Mutating a nanobody against a pentapeptide repeat protein

The target was a pentapeptide repeat protein from Robinsoniella, possibly a single domain of it: MQTYEEQLFETLNLESQLIENAHFIECTFSHCNFFEMKIKNCVFDRCTFRSCTCAGTDFKYTDLKNNDFHHCSLVGISWDELKTKNGITLPFTAFENCVLKYNYFVKLKLNQFSFQGNVMEECYFEDCRLEKTNFQGCQLKNTKFTKNNLAFSDFRDARDYMIDVQTNKVKNARFSYPEAVNLLTGLGIILD

The starting nanobody, numbered sequentially along its chain, was: QVQLVESGGGSVQAGGSLRLSCAASGQTSSLVFFGWFRQAPGKEREGVAALLLLTGATYYADSVKGRFTVSLDNAKNTVYLQMNSLKPEDTALYYCAATRLASSLPLDPSLYDYWGQGTQVTVSA

Backbone model:
Amino acid sequence: MQTYEEQLFETLNLESQLIENAHFIECTFSHCNFFEMKIKNCVFDRCTFRSCTCAGTDFKYTDLKNNDFHHCSLVGISWDELKTKNGITLPFTAFENCVLKYNYFVKLKLNQFSFQGNVMEECYFEDCRLEKTNFQGCQLKNTKFTKNNLAFSDFRDARDYMIDVQTNKVKNARFSYPEAVNLLTGLGIILD
Amino acid sequence: QVQLVESGGGSVQAGGSLRLSCAASGQTSSLVFFGWFRQAPGKEREGVAALLLLTGATYYADSVKGRFTVSLDNAKNTVYLQMNSLKPEDTALYYCAATRLASSLPLDPSLYDYWGQGTQVTVSA
């Protein structure tokens, strides 16, 4: 197991390469390309990813803990599969100015977490605790919310969300007019 | 503090092969690249080959592609340069180098902080 601590990895093109048996602690990855990488038996702990691209990356036996993502393109990530077995520590602590596509958030505790301002297209939130979670200003095109607790969450200025109010708890959640009309789509009513 | 010691240089006729070795010691656990460089008389030092420790990826100068191979033995902390189909223009003092810095230009000598003493390779016609 190779350990890297407080190290900067800048402008690396890692496309289609393999990293295995590595532990990254408080490292920074800046302008790195993770496209179609294989990452096996690794740990990323409190790392910062800035201006990175991750798509088609195959994770095996790999844990992420408390990582920050800034200006990243993140495609096809199942976040529940990347957290530690304990289930307490999240893989991430922030997404800032990111584009997330086909990301899956399943059975995660995200109370008070902020997704503010991110582009989140084709993502999926299922059975998550999202009380007081901030989605302000998000682009949520084709992102689905199923069986979540969204009480007191904030969707002001968010666009294109699809939230089935019959399967999600939305008590005291905040929405902006006119987008809030989207909440009526699952009720089987006719709007003329 | 990283120390690099090259070995394996010598004289060979054109078309022959040599294998250079570079033993690394000291605080090697955070190194990012190993590189091989060469300097012929009257010329500037130029990159020959590099190895990214993170993934094992290798990089070569166009003049040596297909003839030279860089490899690493992690257990011995030793990097190798296998040089096949040698030409007189490969004659130079060869240096092993290492760096803790990442870059998209791994064959640029300015990236490297740690250098070996060099080993002479002479290829006769």

All structures and effects on binding described here were computed, not measured.

The first variant carried Ser103Lys in the binder's CDR3, where the serine only brushed target Glu10, Thr11 and Leu12. Predicted binding was about level with the starting design, and the mutation was not kept. The lysine lay against Glu10 and formed a salt bridge with it, while binder Ala102 gained a backbone-to-backbone hydrogen bond to the same glutamate. An exposed charge pair may do little more than repay the cost of displacing water.

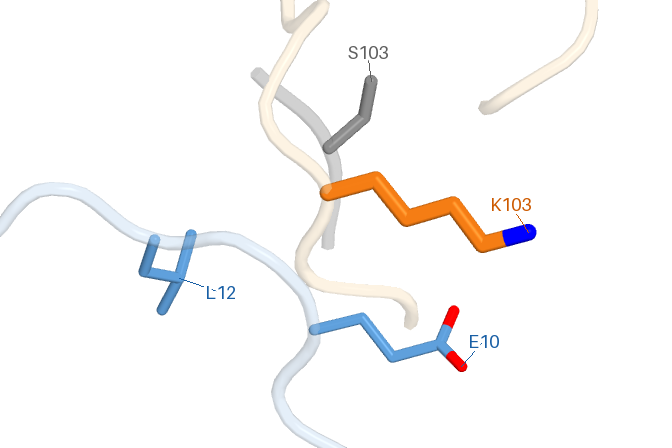
Ser103Lys beside target Glu10 and Leu12, with the old side chain in gray, the new one in orange and target residues in blue. In every panel, a dashed line is a polar contact in that particular model; the text counts only contacts that most of the models share.

Next came Ala102Tyr, at a CDR3 alanine that rested against target Phe9, Glu10 and Leu12. The variant was predicted to be a greatly impaired binder. It could not be placed reliably on the target, so there were no new contacts to read. An alanine this close to the surface probably leaves no room for a ring.

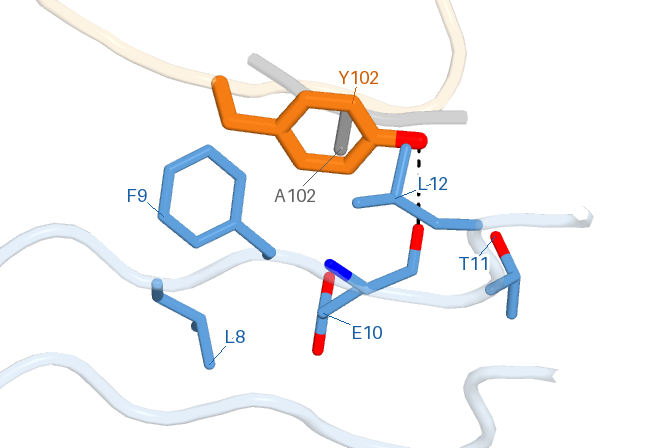
Ala102Tyr with target residues Leu8 through Leu12.

In CDR2, Leu54Trp replaced a leucine that sat in a hydrophobic patch formed by target Tyr4, Phe9, Leu14, Ile19 and Phe24. Modelled engagement of the target waned sharply, and the binding geometry became uncertain. Tryptophan is suitably nonpolar, but its double ring may be too large for this site.

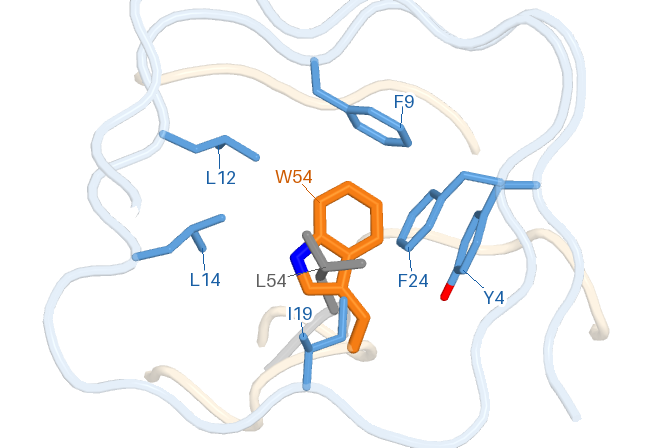
Leu54Trp among target Tyr4, Phe9, Leu12, Leu14, Ile19 and Phe24.

Ala102Trp returned to the binder alanine lying against target Phe9, Glu10 and Leu12. Following this mutation, the complex was predicted to be far less stable, with no dependable arrangement of the two chains. As with tyrosine, the simplest reading was that the side chain was too bulky.

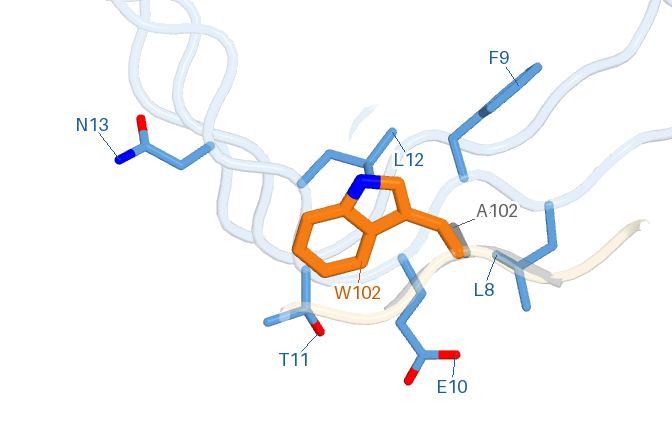
Ala102Trp, laid onto the earlier design's pose, with target residues Leu8 through Asn13.

Ser103Leu put a hydrophobic side chain where the binder's serine grazed target Glu10, Thr11 and Leu12. On this prediction, it would make binding much weaker, and no trustworthy complex emerged. Serine and lysine had both been tolerated, so a branched, nonpolar group may be a poor neighbor for the charged Glu10.

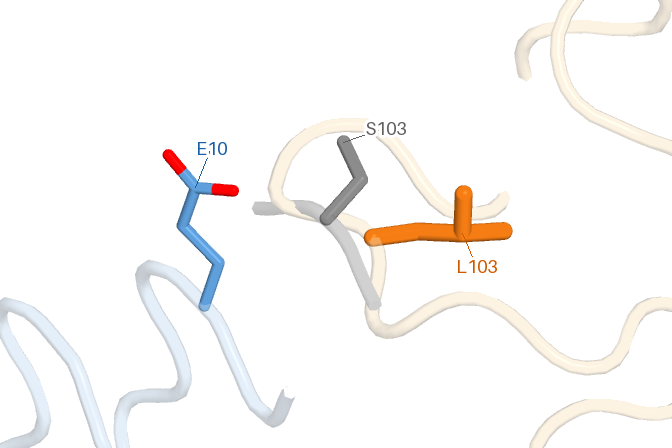
Ser103Leu, laid onto the earlier design's pose, beside target Glu10.

Ala57Gly removed a methyl group in CDR2 that made only glancing contact with target Gln17. Predicted binding fell far below that of the starting design, still the best design so far, and the nanobody's position was left unresolved. So slight a contact did not explain the loss. Glycine may have loosened the loop that presents binder Leu54 and Thr55.

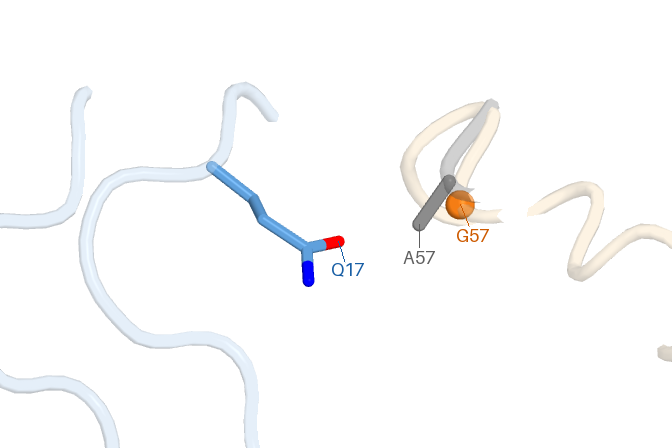
Ala57Gly near target Gln17.

Leu54Phe changed the binder leucine nestled among target Tyr4, Phe9, Leu14, Ile19 and Phe24. The prediction was for an improved binder, and this became the best design so far. Phenylalanine met the same residues as leucine had. Elsewhere, binder Leu31 gained a backbone hydrogen bond to Tyr4, and binder Phe33 eased away from Leu12. A single flat ring probably filled this aromatic-rich patch more fully than leucine did, without the excess bulk of tryptophan.

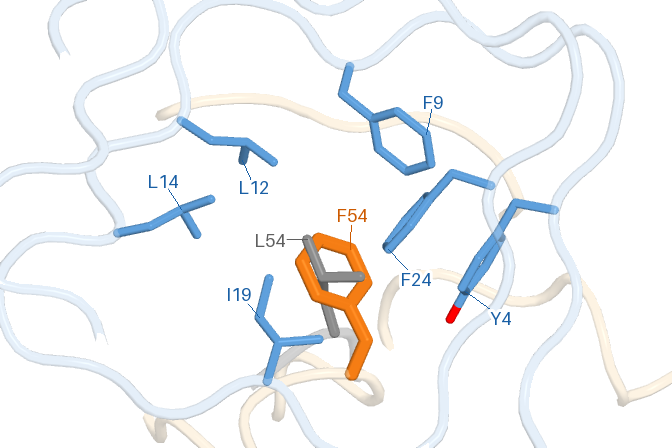
Leu54Phe among target Tyr4, Phe9, Leu12, Leu14, Ile19 and Phe24.

With Phe54 in place, Val32Ile lengthened a CDR1 side chain that leaned on target Phe9. Computed engagement dropped steeply, and the variant had no well-defined place on the target. Isoleucine adds only one carbon, which suggested a tight fit here, either against the target or within the binder's own loops.

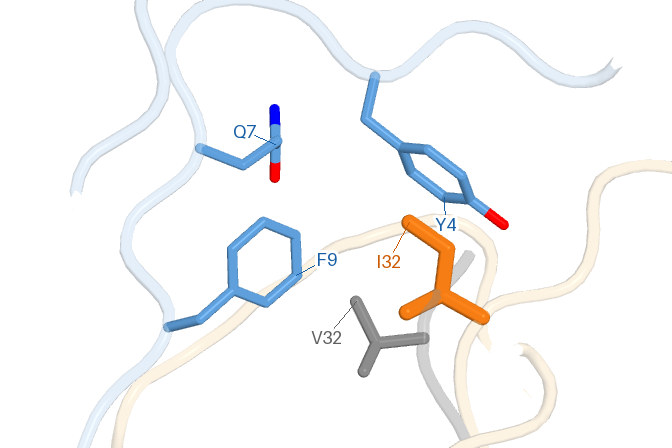
Val32Ile with target Tyr4, Gln7 and Phe9.

Phe33Gly removed the neighboring CDR1 ring, which by now only skimmed target Leu12. The complex was predicted to be much less stable than with the best design so far, and could not be modelled with confidence. The loss was out of proportion to the contact, so the ring may chiefly support the nanobody's own loops.

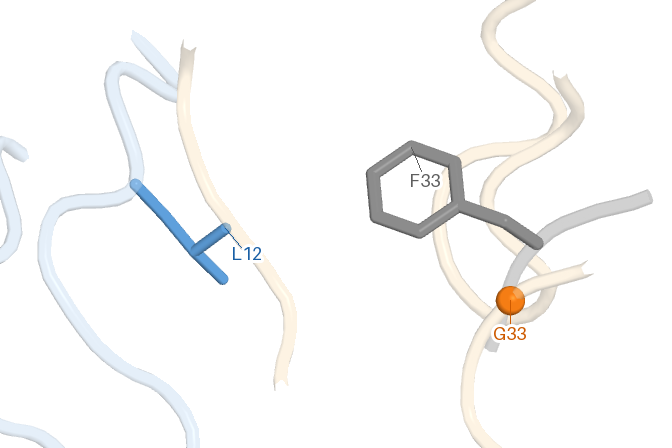
Phe33Gly near target Leu12.

Phe33Leu exchanged that same ring, at the edge of target Leu12, for a smaller hydrophobic side chain. This too would make binding far weaker on the prediction, again without a reliable geometry. Together with the glycine result, it suggested that the position needs phenylalanine's size or flat shape, and that hydrophobicity alone is not enough.

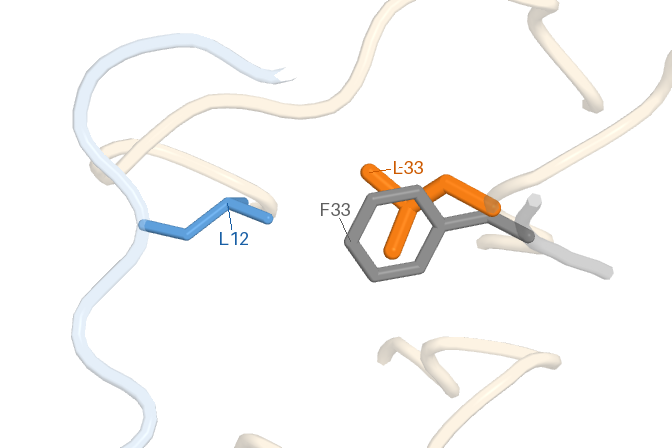
Phe33Leu near target Leu12.

Leu52Tyr altered a CDR2 leucine in light contact with target Leu14 and Gln17. Predicted binding was down by a wide margin from the best design so far, and the model found no convincing way to dock the variant. The old contacts offered little explanation, though a longer, rigid side chain could have crowded the interface or the adjacent loop.

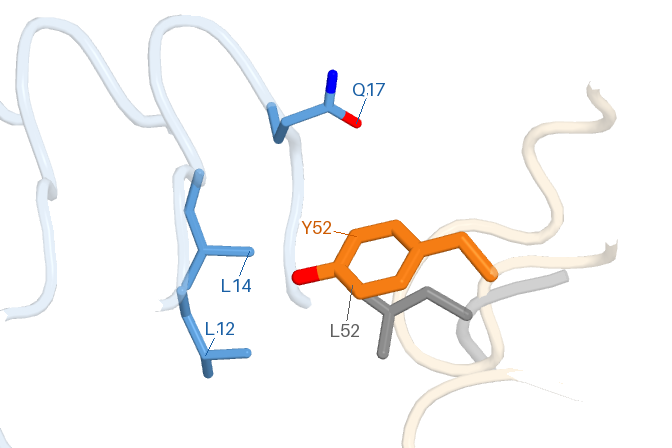
Leu52Tyr with target Leu12, Leu14 and Gln17.

Ser103Lys was then tried in the design carrying Phe54, where the serine still only brushed target Glu10, Thr11 and Leu12. This time the variant was predicted to be a better binder, and it became the best design so far. The lysine lay along Glu10, and binder Ala102 again gained its backbone-to-backbone hydrogen bond to that residue, but no salt bridge appeared. The benefit may have come from closer contact and backbone pairing. Because that hydrogen bond had also formed in the earlier, neutral attempt, the contacts did not explain why the mutation helped only alongside Phe54.

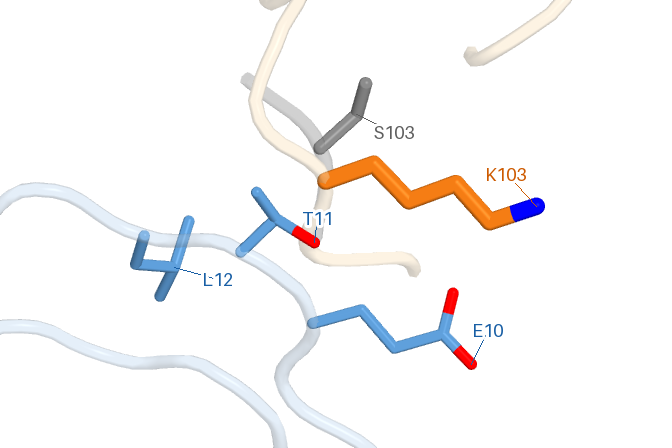
Ser103Lys with target Glu10, Thr11 and Leu12.

In the design with Phe54 and Lys103, Leu52Asp placed a charge where the binder's leucine lightly met target Leu14 and Gln17. Modelled engagement fell away markedly, leaving the arrangement of the complex in doubt. A carboxylate would be costly to bury beside Leu14. Since tyrosine had also fared badly, the position seemed to need both the size and the nonpolar character of leucine.

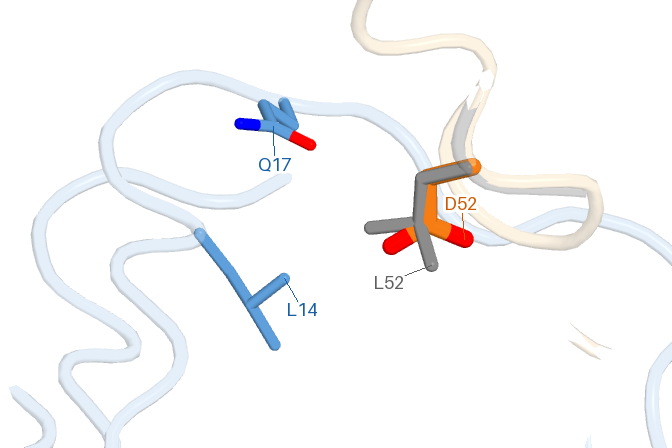
Leu52Asp, laid onto the earlier design's pose, with target Leu14 and Gln17.

Phe54Ser swapped the binder ring seated among target Tyr4, Phe9, Leu14, Ile19 and Phe24 for a small polar group. The predicted complex was far less stable, and no credible binding mode remained. Serine would presumably leave the patch unfilled. Across the residues tried here, phenylalanine did best, leucine was workable, and both serine and tryptophan did poorly.

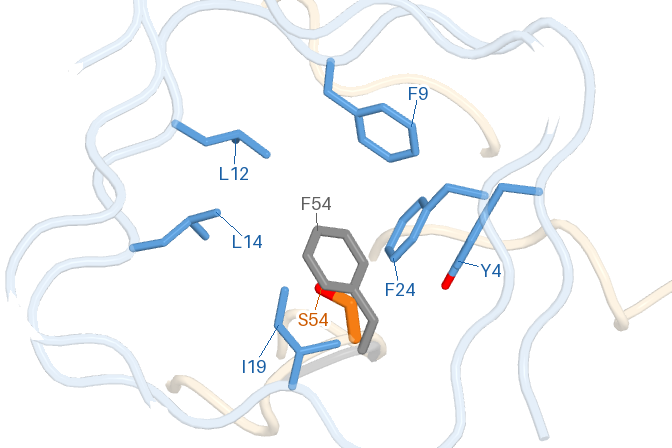
Phe54Ser, laid onto the earlier design's pose, with target Tyr4, Phe9, Leu12, Leu14, Ile19 and Phe24.

Ser104Pro changed a CDR3 serine that rested on target Thr11. On this prediction, binding would be much stronger, and the variant became the best design so far. Proline kept the contact with Thr11, and the differences appeared elsewhere. Binder Ser29 and Leu31 made backbone hydrogen bonds to target Gln2, and binder Leu53 settled against it, while binder Val32 lost contact with Phe9 and Ala102 with Leu12. Proline restricts the backbone, so it may have held CDR3 in a shape that let the other loops sit better on the target's N-terminal strand.

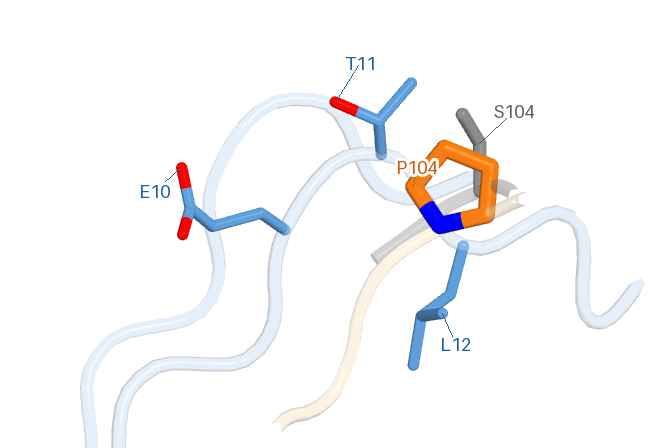
Ser104Pro with target Glu10, Thr11 and Leu12.

Pro104Lys replaced the binder proline lying on target Thr11 with a long, flexible side chain. Predicted binding was far below that of the best design so far, so the proline stayed. Lysine still touched Thr11, but the contacts of binder Ser29, Leu31 and Leu53 with Gln2 disappeared, and those of Val32 with Phe9 and Ala102 with Leu12 returned. Serine, proline and lysine all reached Thr11, so this reversal supported the idea that proline acted through the shape of the loop.

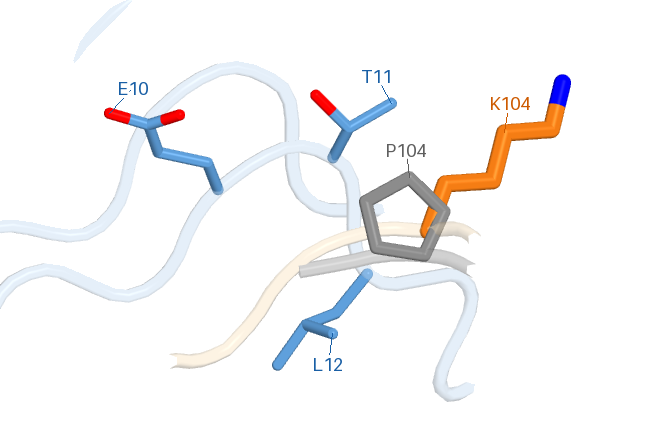
Pro104Lys with target Glu10, Thr11 and Leu12.

The best design overall combined Leu54Phe, Ser103Lys and Ser104Pro. It was predicted to bind far better than the starting nanobody, with a confidently modelled interface.

Its sequence was: QVQLVESGGGSVQAGGSLRLSCAASGQTSSLVFFGWFRQAPGKEREGVAALLLFTGATYYADSVKGRFTVSLDNAKNTVYLQMNSLKPEDTALYYCAATRLAKPLPLDPSLYDYWGQGTQVTVSA

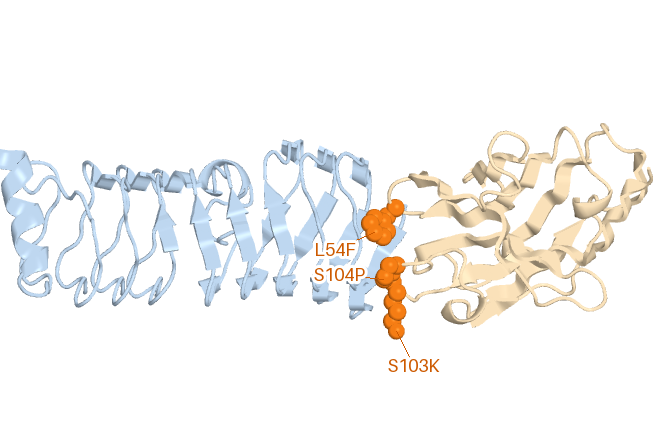
The whole final complex, with the target in pale blue, the binder in pale orange and the side chains that differ from the start as orange spheres.

For this target, the predictions favor a phenylalanine at binder position 54 to fill the patch of Tyr4, Phe9, Leu14, Ile19 and Phe24, with binder Thr55 beside it hydrogen bonding to Gln17 and touching Leu18. In CDR3 they favor a small residue at 102, resting on target Phe9 and pairing its backbone with Glu10, then lysine at 103 along Glu10 (a gain seen only with Phe54 present) and proline at 104 over Thr11. Backbone hydrogen bonds from binder Ser29, Ser30, Leu31 and Arg100 hold the target's N-terminal stretch at Gln2, Thr3, Tyr4 and Gln7, supported by binder Val32 against Tyr4 and Leu53 against Gln2.

The predictions argue against large aromatics at binder position 102, tryptophan or serine at 54, leucine at 103 and giving up the proline at 104. They also favor leaving binder Val32, Phe33, Leu52 and Ala57 alone, since every substitution tried there was heavily penalized, even where the original residue made little contact with the target.